Nanobody design against a STAS domain-containing protein from Azospirillum

Target sequence: MEDLRESVVVDCSGPMTLAKVDEARDRIRDSMKSARRIDIDCAEAVETSICFIQLLLAARKSAAGRGVALHVRQPISAALRDALERGGFVGAAGSPREAEEFWIGEP

Starting nanobody, numbered sequentially along the chain: EVQLVESGGGTVQPGGSLRLSCEVSGTNIGKKYLGWDRQAPGKQRELVATIASNDITRYADSVKGRFAISRDKDKNTVYLEMNNLKPEDTAVYYCDVEGYDYRRGGPWQSWGQGTQVTVSS

Here is the predicted structure of the unmutated complex.
Amino acid sequence: MEDLRESVVVDCSGPMTLAKVDEARDRIRDSMKSARRIDIDCAEAVETSICFIQLLLAARKSAAGRGVALHVRQPISAALRDALERGGFVGAAGSPREAEEFWIGEP
Amino acid sequence: EVQLVESGGGTVQPGGSLRLSCEVSGTNIGKKYLGWDRQAPGKQRELVATIASNDITRYADSVKGRFAISRDKDKNTVYLEMNNLKPEDTAVYYCDVEGYDYRRGGPWQSWGQGTQVTVSS
């Protein structure tokens, strides 16, 4: 049944290998069919690559286009935080507030 | 404190129409996700319609094509237009607002006391 449901949690634990990123992508895509909200749980994500970050950015855009709320659950792992900072997604001077809210929460 | 007040319910014959209203106070609905749920006696509450912050709407299969959700950001009010009503639509209807607080526990949701819709001959 593809009726509306309140929420789905997508667990992104452990090494985010290409296979795990593909699995997360498929889980997120399938959840958008019925979920009002998708929560991405990155508290235990390690070995996070640019591929994983790009997945979540693409998912955010896709969810917006479908009327699905997509959020990164806080806290994120230290590994993900470090990758985001190295890539300039958070902590950069002039960073858009909405970008920082998405990754590390509301100011 | 977020408060929601539903109105517009009533009794209508099958095939009839009703328009529900929900006035929201304590939060600005412009950046929130809004919805209508319903609960019939002895049944679980079910989500029937949602409207995202960018006005994209979604509906449960049971009401698709018959119900329309909308909102007025200036009046901080959300609406549910219900057409071609059926006895199965008899329920208490609740509007809800959903936000997300990344620092204080994640998702939050508030709903009102509800308004009764009865569809009977």
């Amino acid at each position: 049944m593809e009726d509306l449901r309140e929420s789905v949690v997508v667990d992104c634990s452990g090494p985010m290998t290409l296979a795990k990123v593909d699995e997360a992508r498929d889980r997120i895509r399938d959840s958008m069919k019925s979920a009002r909200r998708i929560d991405i749980d990155c508290a235990e994500a390690v070995e996070t690559s640019i591929c994983f970050i790009q997945l979540l950015l693409a998912a955010r855009k896709s969810a917006a286009g479908r009327g699905v709320a997509l959020h990164v659950r806080q806290p994120i792992s230290a590994a993900l935080r470090d990758a985001l900072e190295r890539g300039g997604f958070v902590g950069a001077a002039g960073s858009p507030r909405e970008a920082e809210e998405f990754w590390i929460g509301e100011p | 404190e977020v408060q929601l007040v539903e109105s517009g319910g009533g009794t209508v014959q099958p095939g009839g129409s009703l328009r529900l209203s929900c006035e929201v106070s304590g939060t600005n609905i412009g950046k929130k996700y809004l919805g209508w749920d319903r609960q019939a006696p002895g049944k679980q509450r079910e989500l029937v319609a949602t409207i995202a912050s960018n006005d994209i709407t979604r509906y449960a299969d049971s009401v698709k094509g018959r119900f329309a959700i909308s909102r007025d950001k200036d009046k901080n009010t959300v609406y549910l237009e219900m057409n071609n009503l059926k006895p199965e639509d008899t329920a208490v209807y609740y509007c809800d607002v959903e936000g997300y607080d990344y620092r204080r526990g994640g998702p939050w949701q508030s709903w009102g006391q509800g308004t009764q819709v009865t569809v009977s001959s």

Every structure described here, and every gain, loss or tie in binding, comes from computation rather than measurement.

1. After L34M, Y102N and R103K, the binder is predicted to bind far more loosely than the starting design, our initial reference. In the reference, binder Y102 in CDR3 rests against target Q74 and G105, R103 lies against target E106, and L34 in CDR1 just grazes target R36. The variant has no reliable predicted pose. Losing the aromatic ring may matter, but simultaneous substitutions cannot be judged separately.

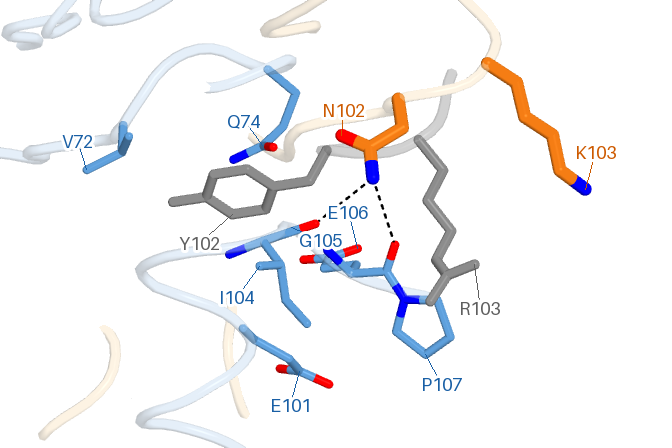
Y102N and R103K, with old side chains in gray, new ones in orange and target residues, including Q74, G105 and E106, in blue. These views use one predicted model apiece and draw its polar contacts as dashes; the text goes by what most predictions agree on, which may be fewer bonds.

2. Carrying Y59N, Y100Q and Y102R, the binder is predicted to interact much more weakly than the reference. Binder Y100 normally packs against target H71, while Y59 in CDR2 only brushes target L4. Flexible polar side chains replace both CDR3 tyrosines, plausibly removing broad packing surfaces, and the model cannot place the binder with confidence.

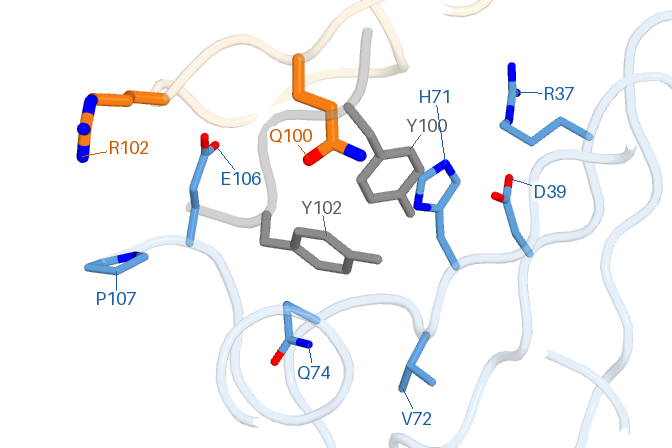
Y102R and Y100Q overlaid on the reference pose, near target H71, Q74 and E106.

3. The variant with N54E, Y102S and R103V is classed as strongly affinity-reducing in the prediction. In the reference, binder N54 in CDR2 hydrogen bonds to the backbone of target A64, in a helix. Glutamate cannot donate a hydrogen bond as asparagine can, and serine and valine shorten the reach of CDR3. Any of these could explain why no clear pose emerges.

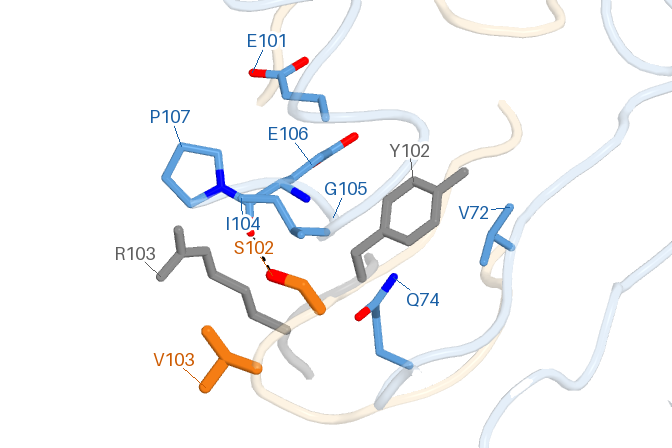
Y102S and R103V beside target Q74, G105 and E106.

4. After N54I and D101N, the binder is expected to bind far more loosely, and its placement is uncertain. Binder D101 in CDR3 has no steady target contact, so suspicion falls on isoleucine, whose side chain cannot keep the hydrogen bond to target A64. An indirect effect of D101N on the loop remains possible.

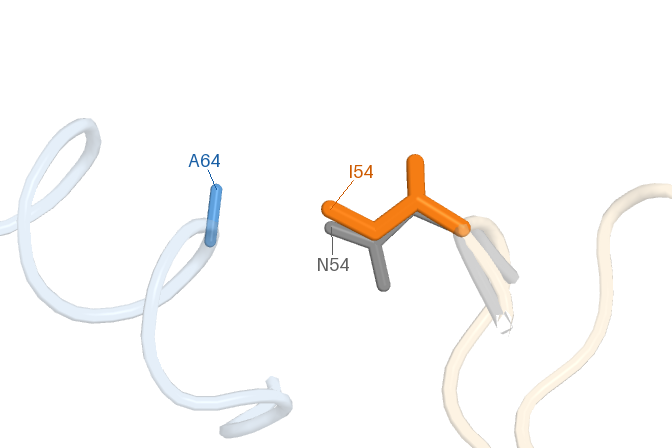
N54I overlaid on the reference pose, beside target A64.

5. Carrying Y33L, T50D and P107N, the binder forms a weaker predicted interaction than the reference. Binder Y33 in CDR1 ordinarily covers target V68 and A69, T50 in CDR2 meets target R36, and P107 in CDR3 meets target R37. Aspartate near arginine may look attractive, but all of these are packing contacts, which a smaller or more polar partner may serve poorly. No dependable pose is available to check this.

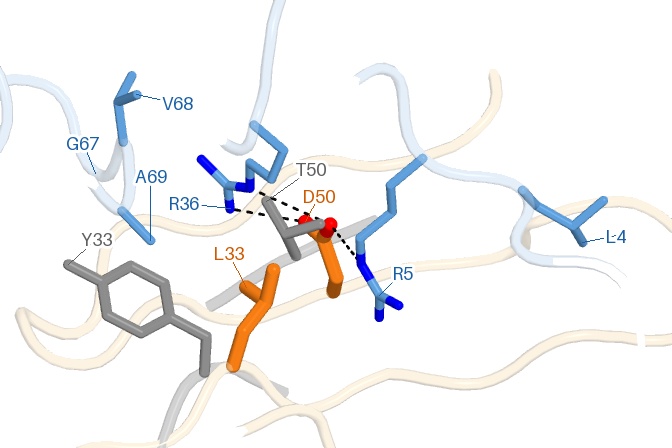
Y33L and T50D near target R36, V68 and A69.

6. The single substitution T50I is classed as affinity-enhancing in the prediction. Binder position 50 packs against target R36 both before and after. Isoleucine keeps threonine's branched shape while replacing the hydroxyl with hydrocarbon, which probably suits the nonpolar stem of the arginine. The gain comes even though binder R58 loses its hydrogen bond to the backbone of target K33. This variant becomes the reference.

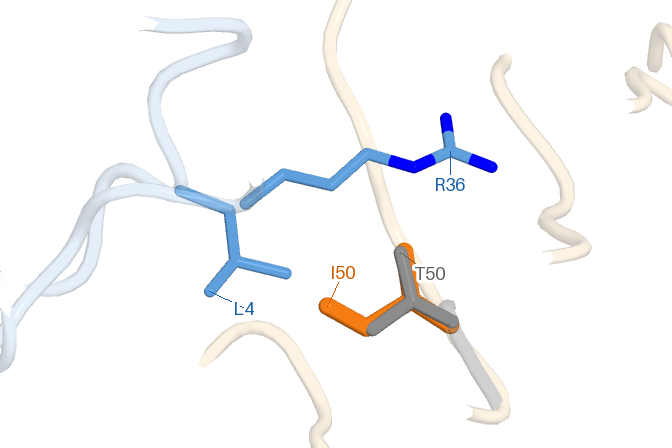
T50I beside target L4 and R36.

7. After Y100F, the binder is predicted to bind far more loosely. In the reference, binder Y100 lies against target R37 and H71, both on strands. Phenylalanine removes only the hydroxyl, yet a trustworthy pose is lost. The ring may need a polar group in these polar surroundings, although the packing contacts alone do not explain so large an effect.

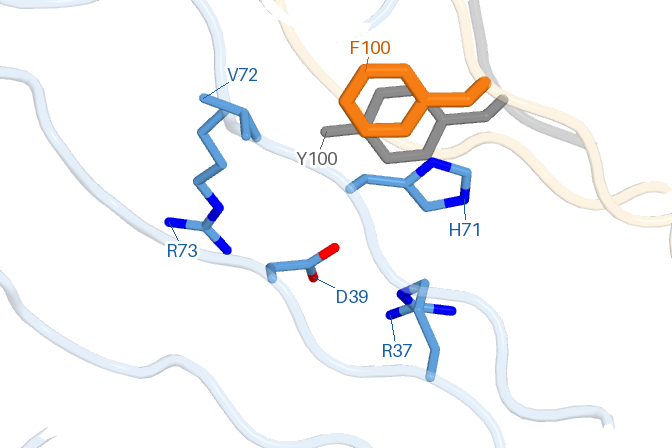
Y100F near target R37, D39 and H71.

8. Carrying Y59N, D96F and Q109R, the binder is expected to interact much more weakly than the reference. In CDR3, binder D96 forms a salt bridge with target R36, and Q109 hydrogen bonds to target E6. Phenylalanine cannot keep the salt bridge, and the new arginine could repel R36 even while attracting E6. With the pose unresolved and Y59 changed too, the cause stays open.

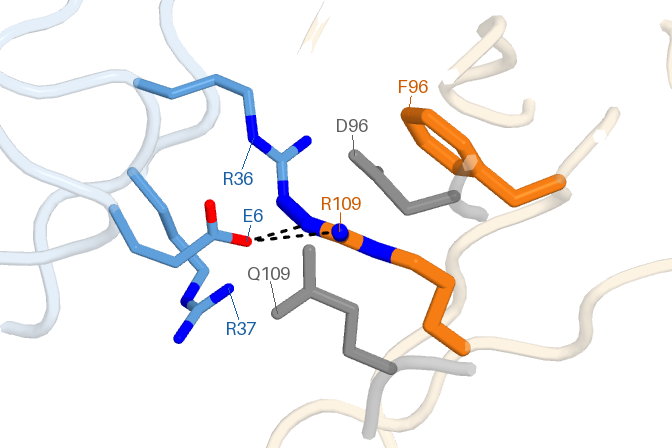
Q109R and D96F near target E6, R36 and R37.

9. On its own, Q109N is classed as strongly affinity-reducing in the prediction. Asparagine offers the same amide as glutamine on a side chain one carbon shorter. The model finds no convincing pose, which suggests that binder position 109 needs enough length to reach target E6. A chemically conservative substitution can still be a large geometric change.

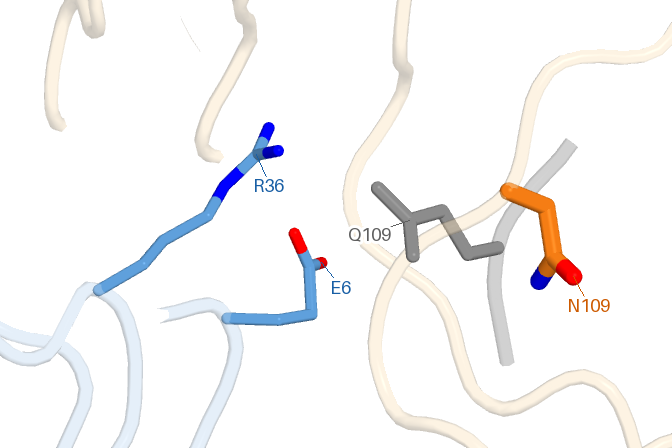
Q109N overlaid on the reference pose, near target E6 and R36.

10. After L34R, I50L and Y59F, the binder is expected to bind far more loosely, with no settled pose. Binder L34 and I50 both sit by target R36, so the first substitution risks bringing like charges together and the second reshapes a packing contact. Y59F alters a residue at the fringe of target L4. We cannot conclude that leucine at position 50 is harmful by itself.

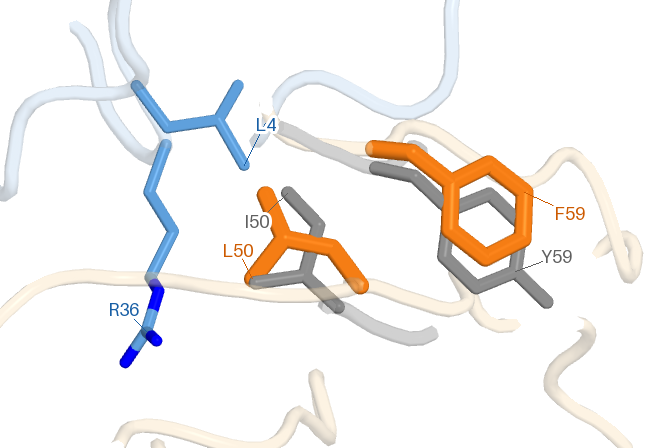
I50L and Y59F near target L4 and R36.

11. Carrying E98Q, the binder forms a predicted interaction that roughly matches the reference. Binder E98 in CDR3 packs against and forms salt bridges with target R36 and R37, but also sits near the like-charged target E6. Glutamine instead hydrogen bonds to E6 and R37, while binder Y33 loses a backbone hydrogen bond to R36. Relieved repulsion and the new bonds may offset the losses, so the charge at 98 appears dispensable. The reference keeps E98.

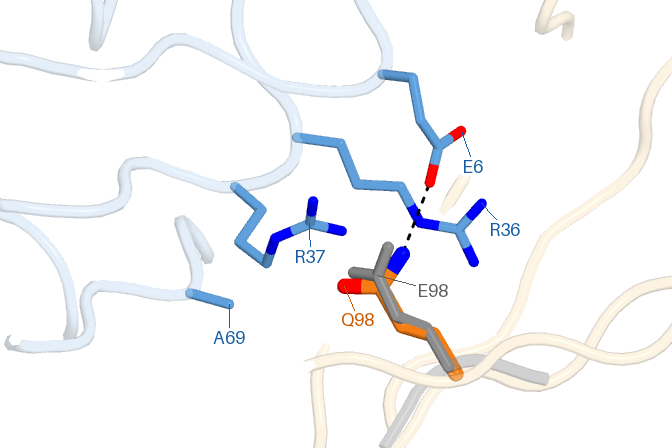
E98Q among target E6, R36 and R37.

12. The pair I56Q and Y102N is classed as strongly affinity-reducing in the prediction. Binder I56 in CDR2 lies along target G65, R66 and G67, where a helix runs into a loop. In this reference, Y102 hydrogen bonds to target H71 and rests on G105. The amides offer less nonpolar surface at both sites, which may be why the binder cannot be reliably positioned.

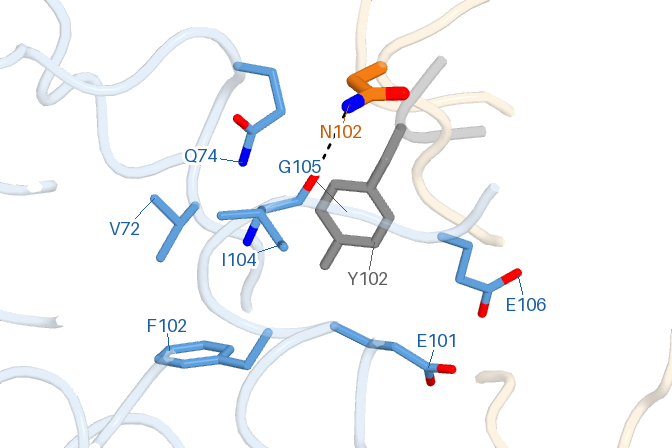
Y102N near target Q74, E101 and G105.

13. After E98I and Q109K, the binder is predicted to bind more tightly. Binder I98 gives up the salt bridges but still packs against target R36 and R37, without a negative charge near target E6. K109 replaces a hydrogen bond to E6 with a salt bridge and packing, although it lies near the like-charged R36. Elsewhere, binder L34 and G99 gain backbone hydrogen bonds to R36 and R37, respectively. Binder Y33 loses its backbone bond to R36, Y100 its contact with R37, and Y102 its bond to target H71. A better charge match around E6 is a plausible explanation, but neither substitution is isolated. Both pass into the new reference.

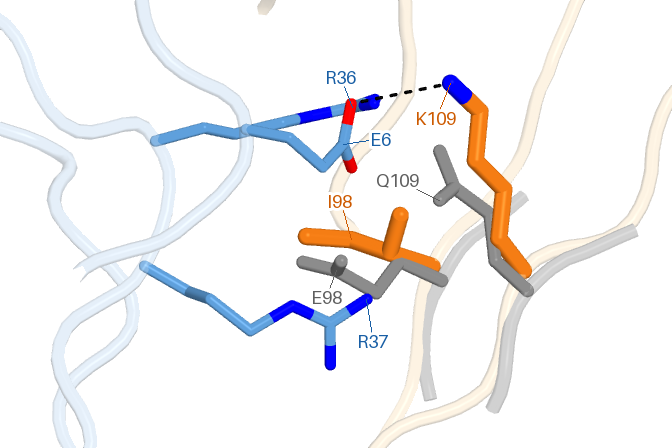
E98I and Q109K among target E6, R36 and R37.

14. Carrying I50W, R58H and P107D, the binder is predicted to interact much more weakly than the reference. Binder R58 in CDR2 hydrogen bonds to the backbone of target M32 and A35, which the shorter histidine may not reach. Tryptophan could crowd target R36, and aspartate removes the proline ring that rests against target R37. These remain guesses, since the variant's pose is uncertain.

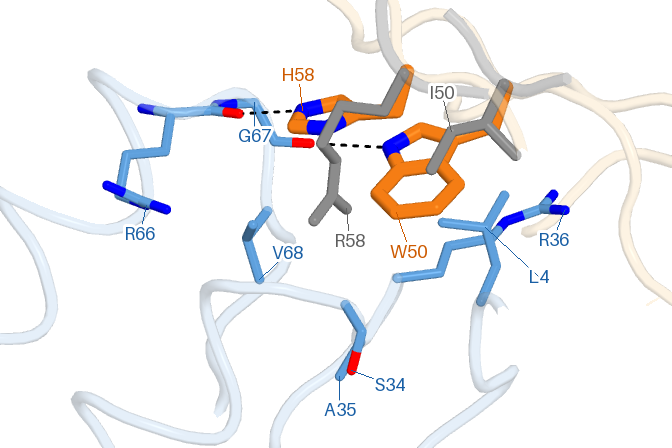
R58H and I50W near target L4, A35 and R36.

15. Together, N54D and D96G are classed as strongly affinity-reducing in the prediction, and no credible pose results. Aspartate at binder position 54 keeps asparagine's size but lacks its hydrogen bond donor for the backbone of target A64. Glycine at 96 removes the salt bridge with target R36. Either loss could be responsible.

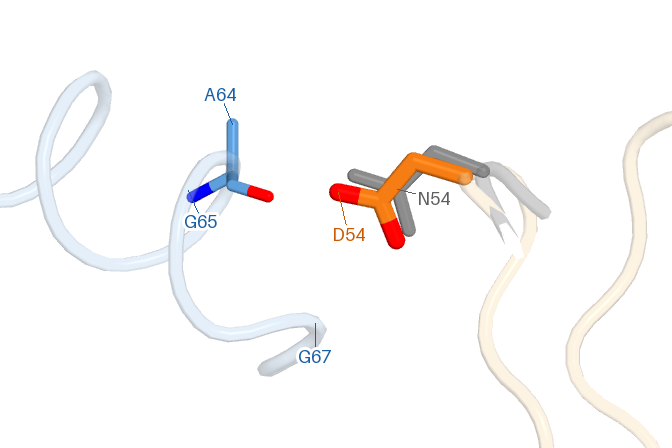
N54D overlaid on the reference pose, near target A64, G65 and G67.

16. After N28T, G30S and S53P, the binder is expected to bind more tightly. None of these positions, in CDR1 and CDR2, touches the target steadily before or after. Binder framework residue E46 no longer sits near the like-charged target D3, and binder I56 loses contact with target G67. The contacts do not clearly explain the gain, though replacing a glycine and adding a proline might stiffen the loops in a useful shape. All three substitutions are kept in the new reference.

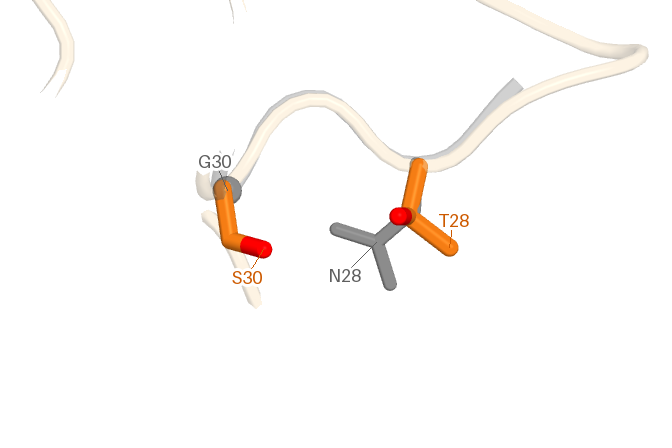
N28T and G30S, with no target residue close enough to be drawn.

17. Carrying G35S, I98L and Y100L, the binder is expected to interact much more weakly than the reference. Serine adds a side chain where binder G35 skims target R36, and leucine at 98 changes the shape presented to target R36 and R37. Y100L removes both ring and hydroxyl beside target H71. The absence of a clear pose fits the sensitivity seen with Y100F, though the other substitutions may contribute.

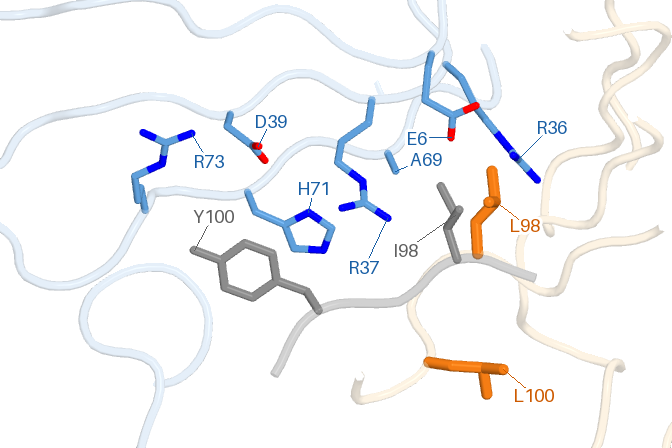
I98L and Y100L overlaid on the reference pose, near target R36, R37 and H71.

18. The combination of I56E, I98D and Y100N is classed as strongly affinity-reducing in the prediction. In the reference, binder I56 packs against target R66, I98 against R36 and R37, and Y100 against H71. Acids might pair with those arginines, but they sacrifice nonpolar surface, and D98 could restore repulsion with target E6. With the Y100 ring also gone, the model gives no firm placement.

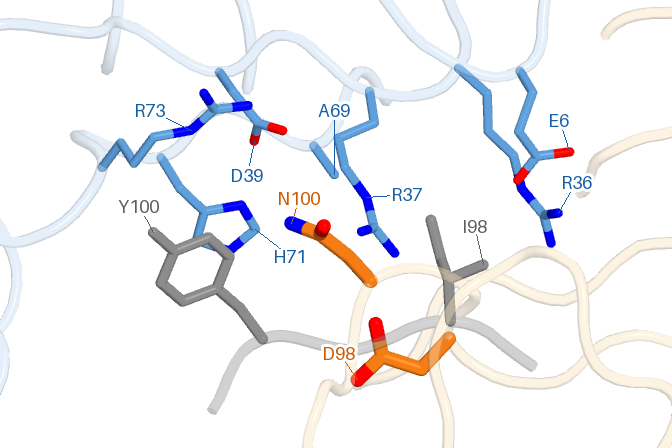
Y100N and I98D overlaid on the reference pose, near target E6, R36, R37 and H71.

19. After Y100W and P107T, the binder is predicted to bind more loosely. Binder W100 keeps the contact with target H71, extends to V72 and G105, and hydrogen bonds to the backbone of target E101. Binder T107 still meets target R37 and adds a hydrogen bond to D39. Binder I56 and Y102 also gain packing, against target G67 and I104, but binder G99 loses its backbone hydrogen bond to R37. That loss, or the missing rigidity of proline, may outweigh the additions. The reference is unchanged.

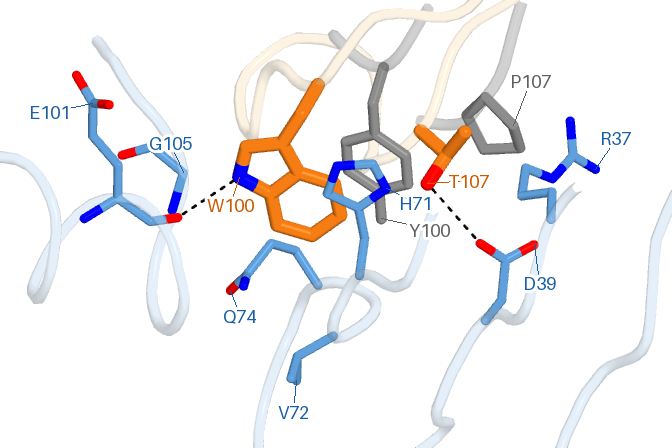
Y100W and P107T near target R37, D39, H71 and E101.

The best design overall is variant 16, which carries N28T, G30S, T50I, S53P, E98I and Q109K. It is predicted to bind far better than the starting nanobody, and its interface is modelled with moderate confidence.

Final sequence: EVQLVESGGGTVQPGGSLRLSCEVSGTTISKKYLGWDRQAPGKQRELVAIIAPNDITRYADSVKGRFAISRDKDKNTVYLEMNNLKPEDTAVYYCDVIGYDYRRGGPWKSWGQGTQVTVSS

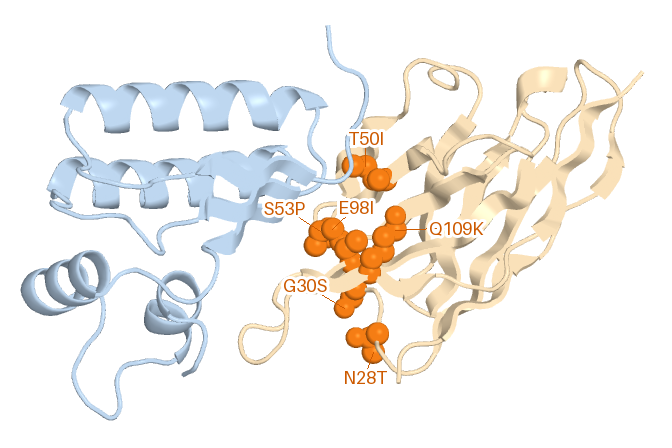
The final complex, with the target in pale blue, the binder in pale orange and side chains that differ from the start as orange spheres.

The predictions favor a binder built around target E6, R36 and R37. Branched nonpolar side chains at binder positions 50 and 98 cover the arginines, D96 supplies a salt bridge to R36, and P107 rests against R37. Backbone hydrogen bonds from binder L34, G99 and W108 secure the same patch. Position 109 appears to need a long hydrogen bond donor for E6, with lysine favored in combination with I98.

Around this center, the favored design keeps binder Y100 against target H71, Y102 against Q74 and G105, and R103 paired with E106. Binder Y33 covers target V68 and A69, L47 packs against L4, and I56 against R66, while N54 and R58 hydrogen bond to the target backbone. Most of these residues were changed only in groups or not at all, so their individual importance is less certain. Loop positions that make no contact are also worth varying, as T28, S30 and P53 together show.

The clearest changes to avoid, according to the predictions, are removing the hydroxyl of Y100 and shortening position 109 to asparagine. Replacing N54, D96 or Y102 also looks risky, and neither an acid placed near a target arginine nor a larger set of contacts guarantees better predicted binding.